Design review of an antibody Fv against a Thioclava DUF6634 family protein

The starting design was an antibody Fv that sat on its target, a DUF6634 family protein from Thioclava, mainly through heavy CDR-H3. All structures and outcomes here were computed, and none was confirmed by experiment.

Target: MAETRGVFEIVSFEDWIISLSTSTPSIEDLADAPLLQRWCPIKESGVPFVFGQVSGHPHLREGARIRTSPLMNMQPAKGWTRSCNRFYKLGERDDGFLAELRKDGRLAPSAHRLDPFY

Starting design: VH: EVQLVESGGGLVQPGGSLRLSCAASGFINLNVYMNWVRQAPGKGLEWVSYIILLSGSTYYADSVKGRFTISRDNAKNSLYLQMNSLRAEDTAVYYCARTPIRDFFIDFVDDDNYWGQGTLVTVSS VL: DIVMTQSPLSLPVTPGEPASISCRSSQSLRDSFGLLYLDWYLQKPGQSPQLLIYLGSLRDSGVPDRFSGSGSGTDFTLKISRVEAEDVGVYYCMQSLSGRTFGQGTRLEIK

Folding the sequences together gives this model.
């Protein structure tokens, strides 16, 4: 993230990670957050991500297929997740998306579905 | 779908100047690199410069640094390359290219790599 | 400055046979988070370049599965499992770790 690497270095990297992993979104945070549909959580080389189709993203086109930045907090029962960059609202999960991405050559061989209980 | 159309190429004498334009259509995602890439006749591809549309940060190949200036106008979906102090070795087809940012800490999008058809710049006496 | 070296520079191939193109960088293209900043492009005759492979091994949308990329920090390979007539053109590797640098190109032709 440009903020992490630019003029905004105010806290240690560890404090920044803890802040992200423990953040709970406000009502306004969720109202402004982009929505991921057809989402599938993925783990690759020990790092969790979400793939999905996004709407309401401040910098990406509507319906774009994206991989989020690394996940810091995942609360699917509450309908949201936090990446390094932002909160996302979660729509309908689609684990079949993983097979589609693998067939299309979009995933490293080591990538696999991240189950919520891990 | 994104389409990119370059214009402004032509014949110019050494030491002259030329301004290239690239008009983009289709959508307004700003979290991307916009690039100029050139190809001298019969030769390979050479990257010239990029700009990050969102931040305006610019970077140049050493061969053009100080002579060329990349810029954009996000409201007009346009990319520009101002080329000054042109030399014979700047003769090439110049491509405008949109490429996604691929950084570990940034969300990134599928299928965001697009190229124009190119515009020819000839620097000759 | 990162130097990119391709081989071979010319590659005549019989249709239906496999092809392999090598690319070597003067320094590792892997960042500290494991991303491998190596792309492969194809420029077909009379056309603009098109992306085939990004981040070393991932196929761009619509690229047939007969194309595959692999690599370590400095040595990269593009493989075509069975060459078709439409694969004719010049193949370029490109690093994007620091600036951008293309290899010299490999011209693939049907013999």
């Amino acid at each position: 993230m440009a903020e992490t690497r630019g003029v905004f270095e105010i806290v240690s990297f560890e404090d920044w990670i803890i802040s992200l992993s423990t953040s709970t979104p406000s009502i306004e945070d969720l109202a402004d957050a982009p929505l991921l549909q057809r989402w599938c959580p993925i783990k690759e080389s020990g790092v969790p991500f979400v793939f999905g189709q996004v709407s309401g993203h401040p910098h990406l086109r509507e319906g774009a297929r994206i991989r989020t930045s690394p996940l810091m907090n995942m609360q699917p029962a509450k309908g949201w997740t936090r990446s390094c960059n932002r909160f996302y609202k979660l729509g309908e999960r689609d684990d079949g998306f993983l097979a589609e991405l693998r067939k299309d050559g979009r995933l490293a061989p080591s990538a696999h579905r991240l189950d919520p209980f891990y | 779908e994104v389409q990119l159309v370059e214009s402004g190429g032509g014949l110019v004498q050494p030491g002259g100047s030329l301004r290239l334009s690239c008009a983009a259509s289709g959508f307004i995602n700003l979290n991307v690199y916009m690039n100029w890439v050139r190809q001298a006749p019969g030769k390979g591809l050479e990257w010239v410069s990029y700009i990050i549309l969102l931040s305006g940060s610019t970077y140049y190949a050493d061969s053009v640094k100080g002579r060329f200036t990349i810029s954009r106008d996000n409201a007009k979906n346009s990319l520009y390359l101002q080329m000054n102090s042109l030399r014979a070795e700047d003769t090439a087809v110049y491509y405008c290219a949109r490429t996604p940012i691929r950084d570990f800490f940034i969300d990134f999008v599928d299928d965001d790599n697009y190229w124009g058809q190119g515009t020819l710049v000839t620097v000759s006496s | 400055d990162i130097v990119m070296t391709q081989s071979p520079l010319s590659l005549p191939v019989t249709p239906g046979e496999p092809a392999s193109i090598s690319c070597r960088s003067s320094q590792s293209l892997r960042d500290s988070f494991g991303l491998l900043y190596l792309d492969w492009y194809l420029q077909k005759p009379g056309q603009s370049p098109q992306l085939l492979i990004y981040l070393g091994s991932l196929r761009d949308s619509g690229v047939p599965d007969r194309f595959s990329g692999s690599g370590s920090g400095t040595d990269f390979t593009l493989k075509i499992s069975r060459v078709e007539a439409e694969d004719v053109g010049v193949y370029y590797c490109m690093q994007s770790l620091s600036g951008r640098t293309f290899g010299q190109g490999t011209r693939l032709e049907i013999k």

Numbering is sequential along each chain, with binder residues marked heavy or light. Heavy F104 through D110 ran along the target strand carrying R65 and R67, pairing with its backbone and reaching nearby loops. Heavy F27, N29 and L54 met the target loop from H59 to R61, while light L58 and R59 met target residues between K103 and L107.

Trial 1 made light R100->F in CDR-L3, where the arginine had no consistent contact with the target. With the mutation in place, predicted binding stayed about level. The phenylalanine found no partner either, suggesting that this position lay outside the interface.

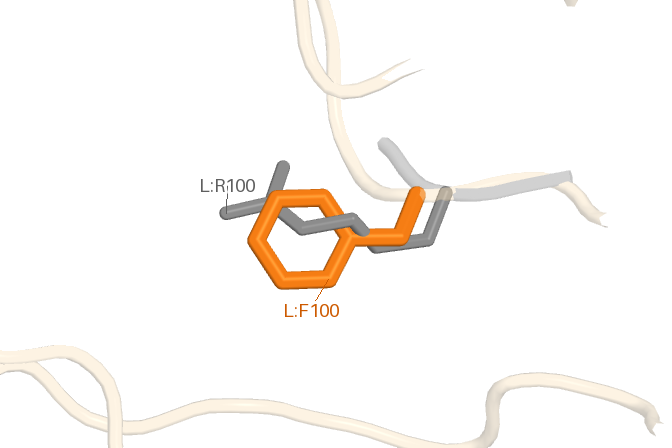
Light R100->F, with the old side chain gray and the new one orange; target residues, blue in close-ups, are too distant to appear here. Dashes in these pictures mark polar contacts in a single prediction; the discussion ignores those that don't recur across predictions.

Trial 2 made heavy N31->Y in CDR-H1, where the asparagine only grazed target H59. Relative to the starting design, the variant was predicted to bind about the same, and it was not kept. The tyrosine lay against target H57 and H59 and hydrogen-bonded to target R86, while heavy F104 picked up target F49. Why these additions brought no gain was unclear.

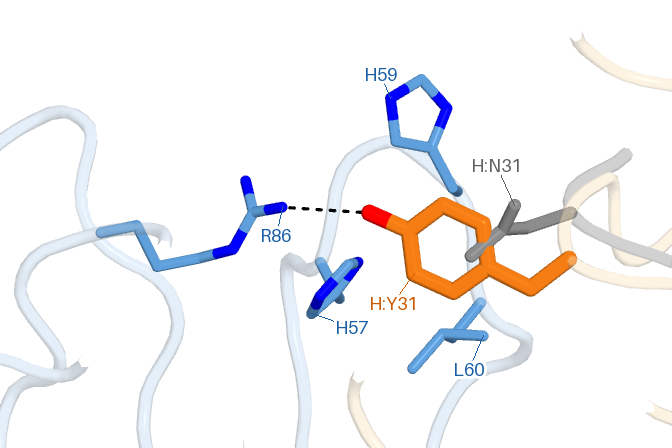
Heavy N31->Y with target H57, H59, L60 and R86.

Trial 3 made heavy D110->E in CDR-H3. The aspartate formed salt bridges with target R65 and R106, and its backbone hydrogen-bonded to target R61 and R65. The prediction was that binding would be essentially untouched, so aspartate stayed. Glutamate lost the bond to target R61 but kept the salt bridges and backbone pairing, suggesting that either length of acid suited these flexible arginines.

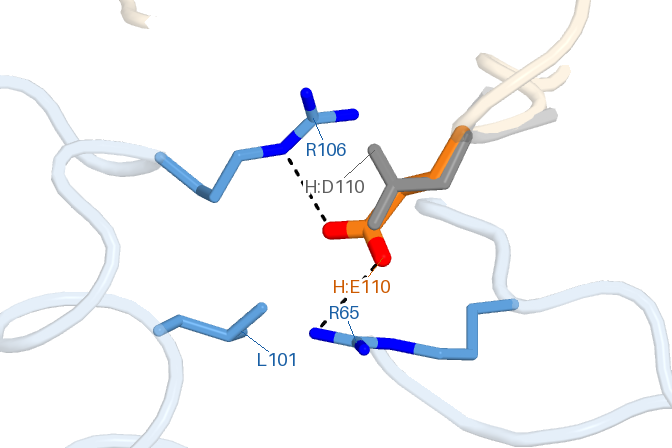
Heavy D110->E with target R65, L101 and R106.

Trial 4 made heavy F105->Q in CDR-H3. The phenylalanine rested against target C84, with a hydrogen bond from its backbone to target N85. The modelled complex bound far less tightly than the starting design. The variant could not be placed reliably, but a flexible polar amide was probably a poor substitute for a broad nonpolar ring.

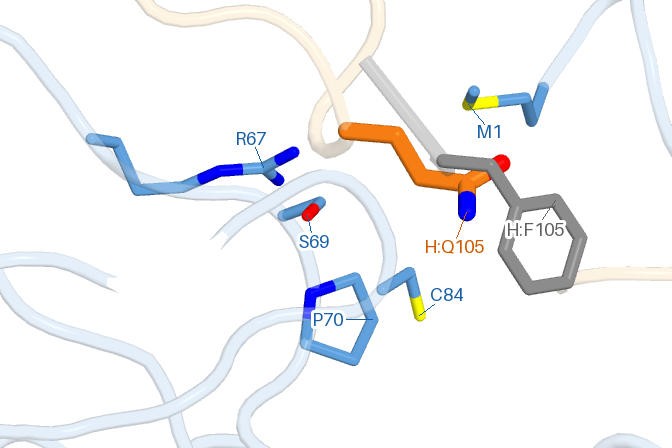
Heavy F105->Q, laid onto the earlier pose, with target R67, S69, P70 and C84.

Trial 5 made heavy V109->D, replacing a CDR-H3 valine that touched target L60. According to the prediction, the variant bound far worse than the starting design. No dependable arrangement emerged. The likely cost was exchanging a hydrophobic contact for a charge that a leucine could not compensate.

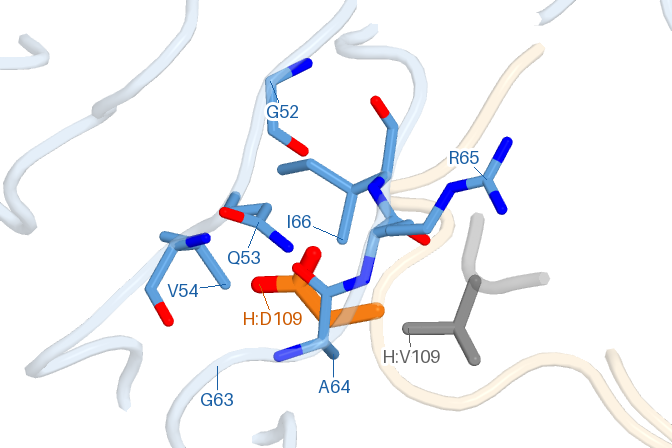
Heavy V109->D, laid onto the earlier pose, with target V54, A64, R65 and I66.

Trial 6 made light R59->Y in CDR-L2. The arginine hydrogen-bonded to the backbone of target K103 and lay against target G105, pairing with it backbone to backbone. The mutation was predicted to leave the Fv far less able to bind. Its position on the target became uncertain, perhaps because tyrosine could not reproduce the way arginine donates hydrogen bonds to backbone carbonyls.

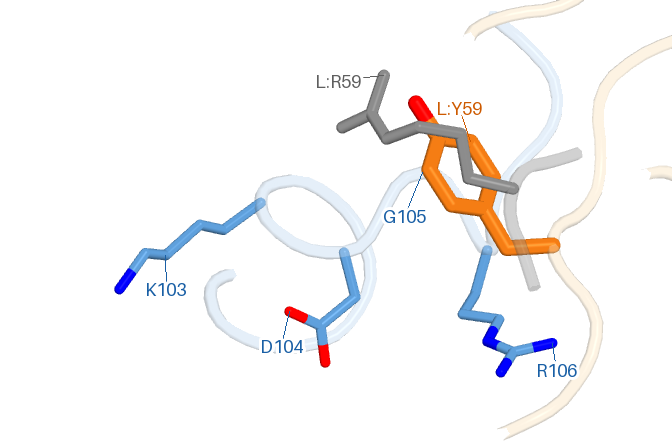
Light R59->Y with target K103, D104, G105 and R106.

Trial 7 made heavy I106->L in CDR-H3, where the isoleucine engaged target R67 only through its own backbone. With leucine in place, predicted binding rose, and this became the best design so far. Leucine made the same hydrogen bond and nothing new, so the contacts did not explain the gain. Moving the side-chain branch away from the backbone may have eased the loop's conformation.

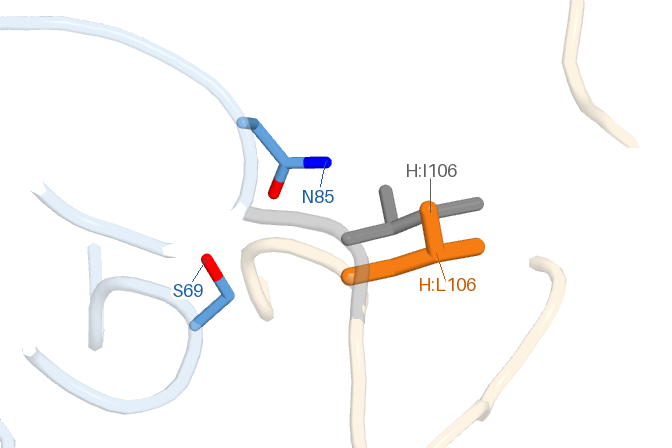
Heavy I106->L with target S69 and N85.

Trial 8 made heavy N31->Y again, now alongside heavy L106, in a design where the asparagine had no lasting target contact. Relative to the best design so far, the variant was predicted to bind better, and it was carried forward. The ring packed against target H57, H59 and L60, and the tyrosine hydrogen-bonded to target R86. Heavy L30 gained packing and backbone pairing with target H59, while heavy D107 gained contact with target I66 and lost its salt bridge to target R86. Since the same mutation had been neutral earlier, its benefit apparently depended on heavy L106, which may have let CDR-H1 settle closer.

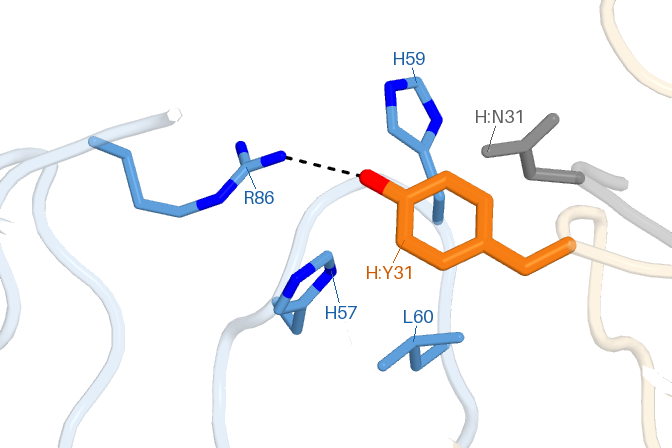
Heavy N31->Y, with the old binder laid onto the new pose, beside target H57, H59, L60 and R86.

Trial 9 made heavy F108->E in CDR-H3. The phenylalanine lay against target R67, and their backbones were paired. Binding was expected to be severely compromised by the change. No trustworthy pose was found. Although an acid might seem a natural partner for arginine, this site probably depended more on the ring's packing than on charge.

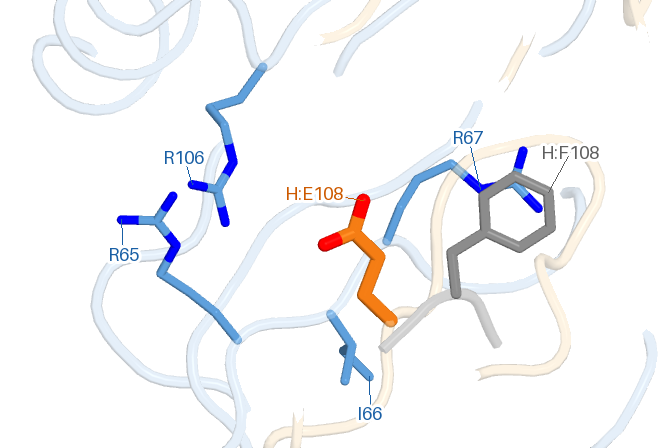
Heavy F108->E, laid onto the earlier pose, with target R65, I66, R67 and R106.

Trial 10 made heavy D107->H in CDR-H3. The aspartate hydrogen-bonded to target H57, Y88 and the backbone of S69, and touched target I66. The computed complex bound far less tightly than the best design so far. Its geometry was unresolved, but a bulkier, largely neutral ring probably could not satisfy the hydrogen-bond donors gathered around the small carboxylate.

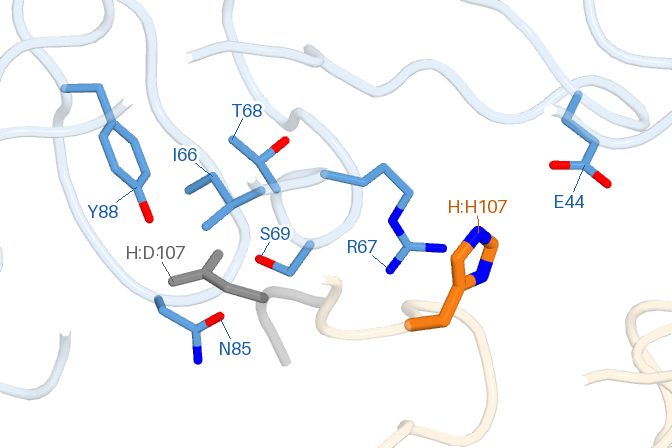
Heavy D107->H, laid onto the earlier pose, with target I66, T68, S69 and Y88.

Trial 11 made heavy F105->P. The phenylalanine now touched target F13 as well as C84, and its backbone still bonded to target N85. According to the prediction, the variant bound far worse than the best design so far. It had no reliable placement. Proline restricts the backbone and lacks an amide hydrogen, but glutamine had also fared badly, so loss of the aromatic ring was the simplest shared explanation.

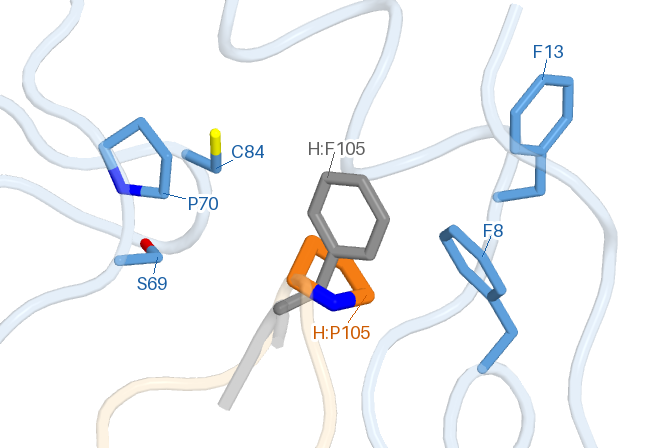
Heavy F105->P with target F8, F13, S69, P70 and C84.

Trial 12 made heavy F108->Y, adding a hydroxyl to the ring that rested on target R67. The mutation was predicted to leave the Fv much less able to bind. Tyrosine kept the local contacts and heavy D107 regained its salt bridge to target R86, but heavy L30, Y31 and F104 lost packing against target H59, H57 and F49, respectively. The hydroxyl may have shifted the whole fit. Taken with the glutamate result, this suggested a preference for a wholly nonpolar ring.

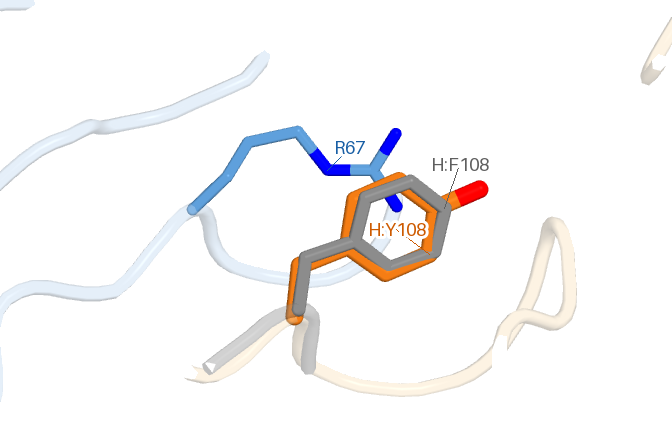
Heavy F108->Y with target R67.

Trial 13 made light L58->F in CDR-L2, where the leucine touched target R106 and L107. With phenylalanine in place, modelled binding stayed about level, and leucine was retained. The ring kept those contacts and also reached target A108, so the site seemed to accept extra bulk without rewarding it.

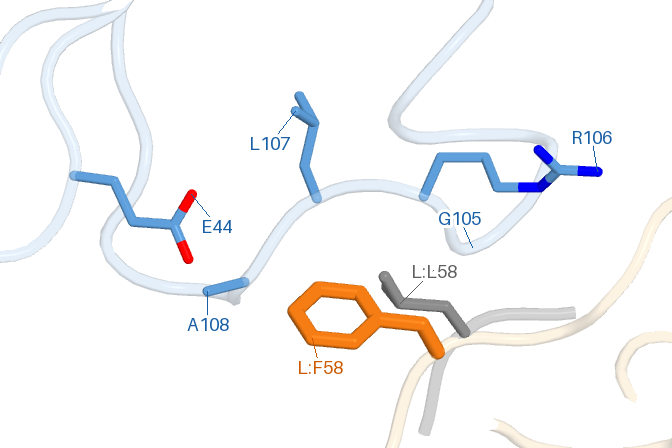
Light L58->F with target G105, R106, L107 and A108.

Trial 14 made heavy L30->R in CDR-H1, where the leucine packed against target H59 and paired with its backbone. Relative to the best design so far, the variant was expected to bind about the same, and it was not kept. Arginine preserved both interactions, while heavy N29, F105 and D110 gained packing against target L60, P70 and R106, respectively. The backbone probably mattered more here than the side chain's identity.

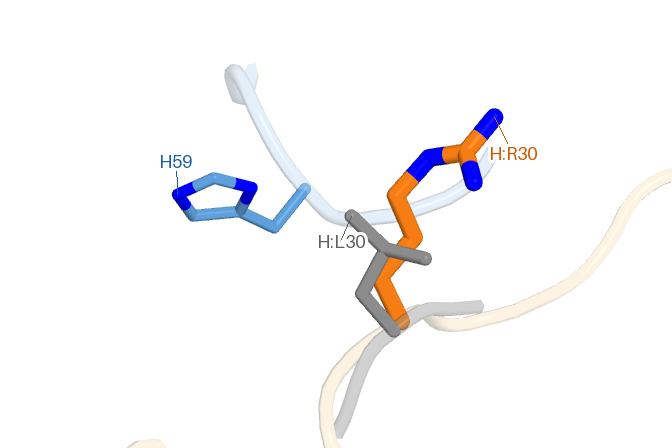
Heavy L30->R with target H59.

Trial 15 made heavy N29->D in CDR-H1, where the asparagine by now only brushed target H59 and L60. The prediction was that binding would be improved, and the mutation was carried forward. Aspartate packed against target L60 and R61, hydrogen-bonded to the latter's backbone and formed a salt bridge with its side chain. The backbone of heavy D110 also bonded to target R61, while light L58 lost contact with target R106. Adding a negative charge with little change in size probably let this position engage the arginine.

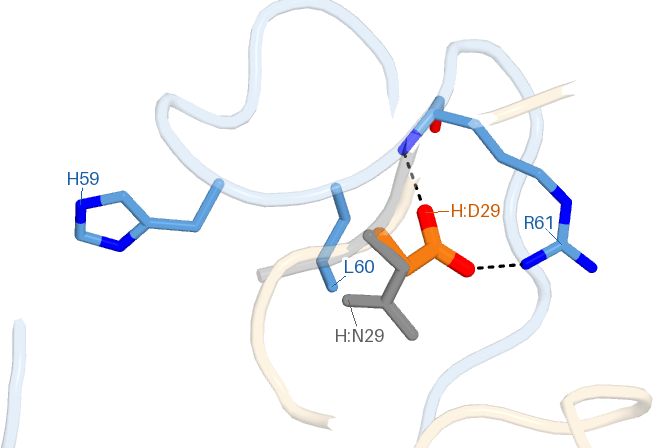
Heavy N29->D with target H59, L60 and R61.

Trial 16 made heavy D29->Y, replacing the aspartate that engaged target L60 and R61. The modelled complex bound far less tightly than the best design so far, so aspartate stayed. Tyrosine lay against target H59 and L60 but let go of target R61, which formed a salt bridge with heavy D111 instead. Heavy L30 lost its hold on target H59, and heavy Y31 lost target H57. The ring probably both removed a useful charge and displaced the loop.

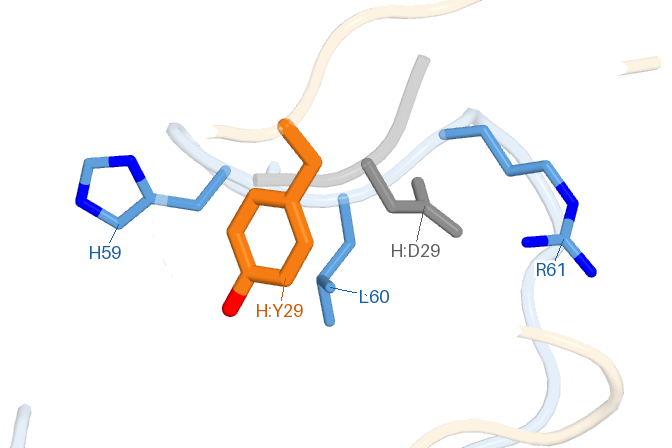
Heavy D29->Y with target H59, L60 and R61.

The best design overall carried heavy I106->L, N31->Y and N29->D, with the light chain unchanged. It was predicted to bind far better than the starting design, and its interface was modelled with confidence.

Final design: VH: EVQLVESGGGLVQPGGSLRLSCAASGFIDLYVYMNWVRQAPGKGLEWVSYIILLSGSTYYADSVKGRFTISRDNAKNSLYLQMNSLRAEDTAVYYCARTPIRDFFLDFVDDDNYWGQGTLVTVSS VL: DIVMTQSPLSLPVTPGEPASISCRSSQSLRDSFGLLYLDWYLQKPGQSPQLLIYLGSLRDSGVPDRFSGSGSGTDFTLKISRVEAEDVGVYYCMQSLSGRTFGQGTRLEIK

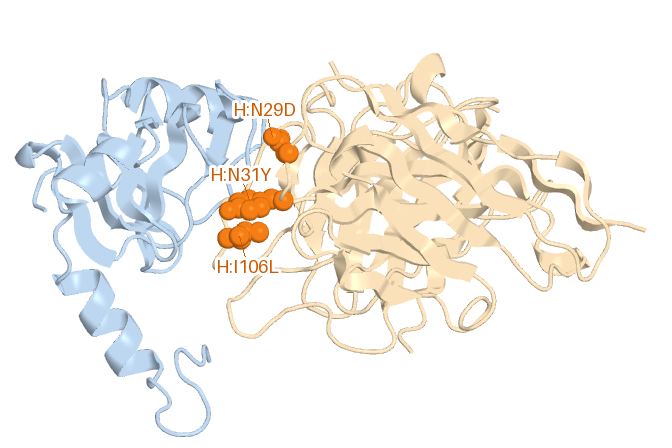
The whole final complex, with the target pale blue, the binder pale orange and side chains that differ from the start as orange spheres.

The predictions favored an interface built on CDR-H3 pairing with the target strand at R65 and R67. They favored phenylalanine at heavy 105 and 108, a hydrophobic valine at heavy 109 against target L60, aspartate at heavy 107 among target H57, S69 and Y88, and leucine over isoleucine at heavy 106. Either acid served at heavy 110, facing target R65 and R106. On the flanks, they favored aspartate at heavy 29 against target R61, tyrosine at heavy 31 against target H57 and H59 once heavy L106 was present, and arginine at light 59 against the target backbone around K103. Heavy 30, light 58 and light 100 each tolerated the one substitution tried. The changes to avoid, by these predictions, were polar or charged replacements at heavy 105, 108 and 109, even tyrosine at heavy 108, along with proline at heavy 105 and rings in place of the charged side chains at heavy 29, heavy 107 and light 59.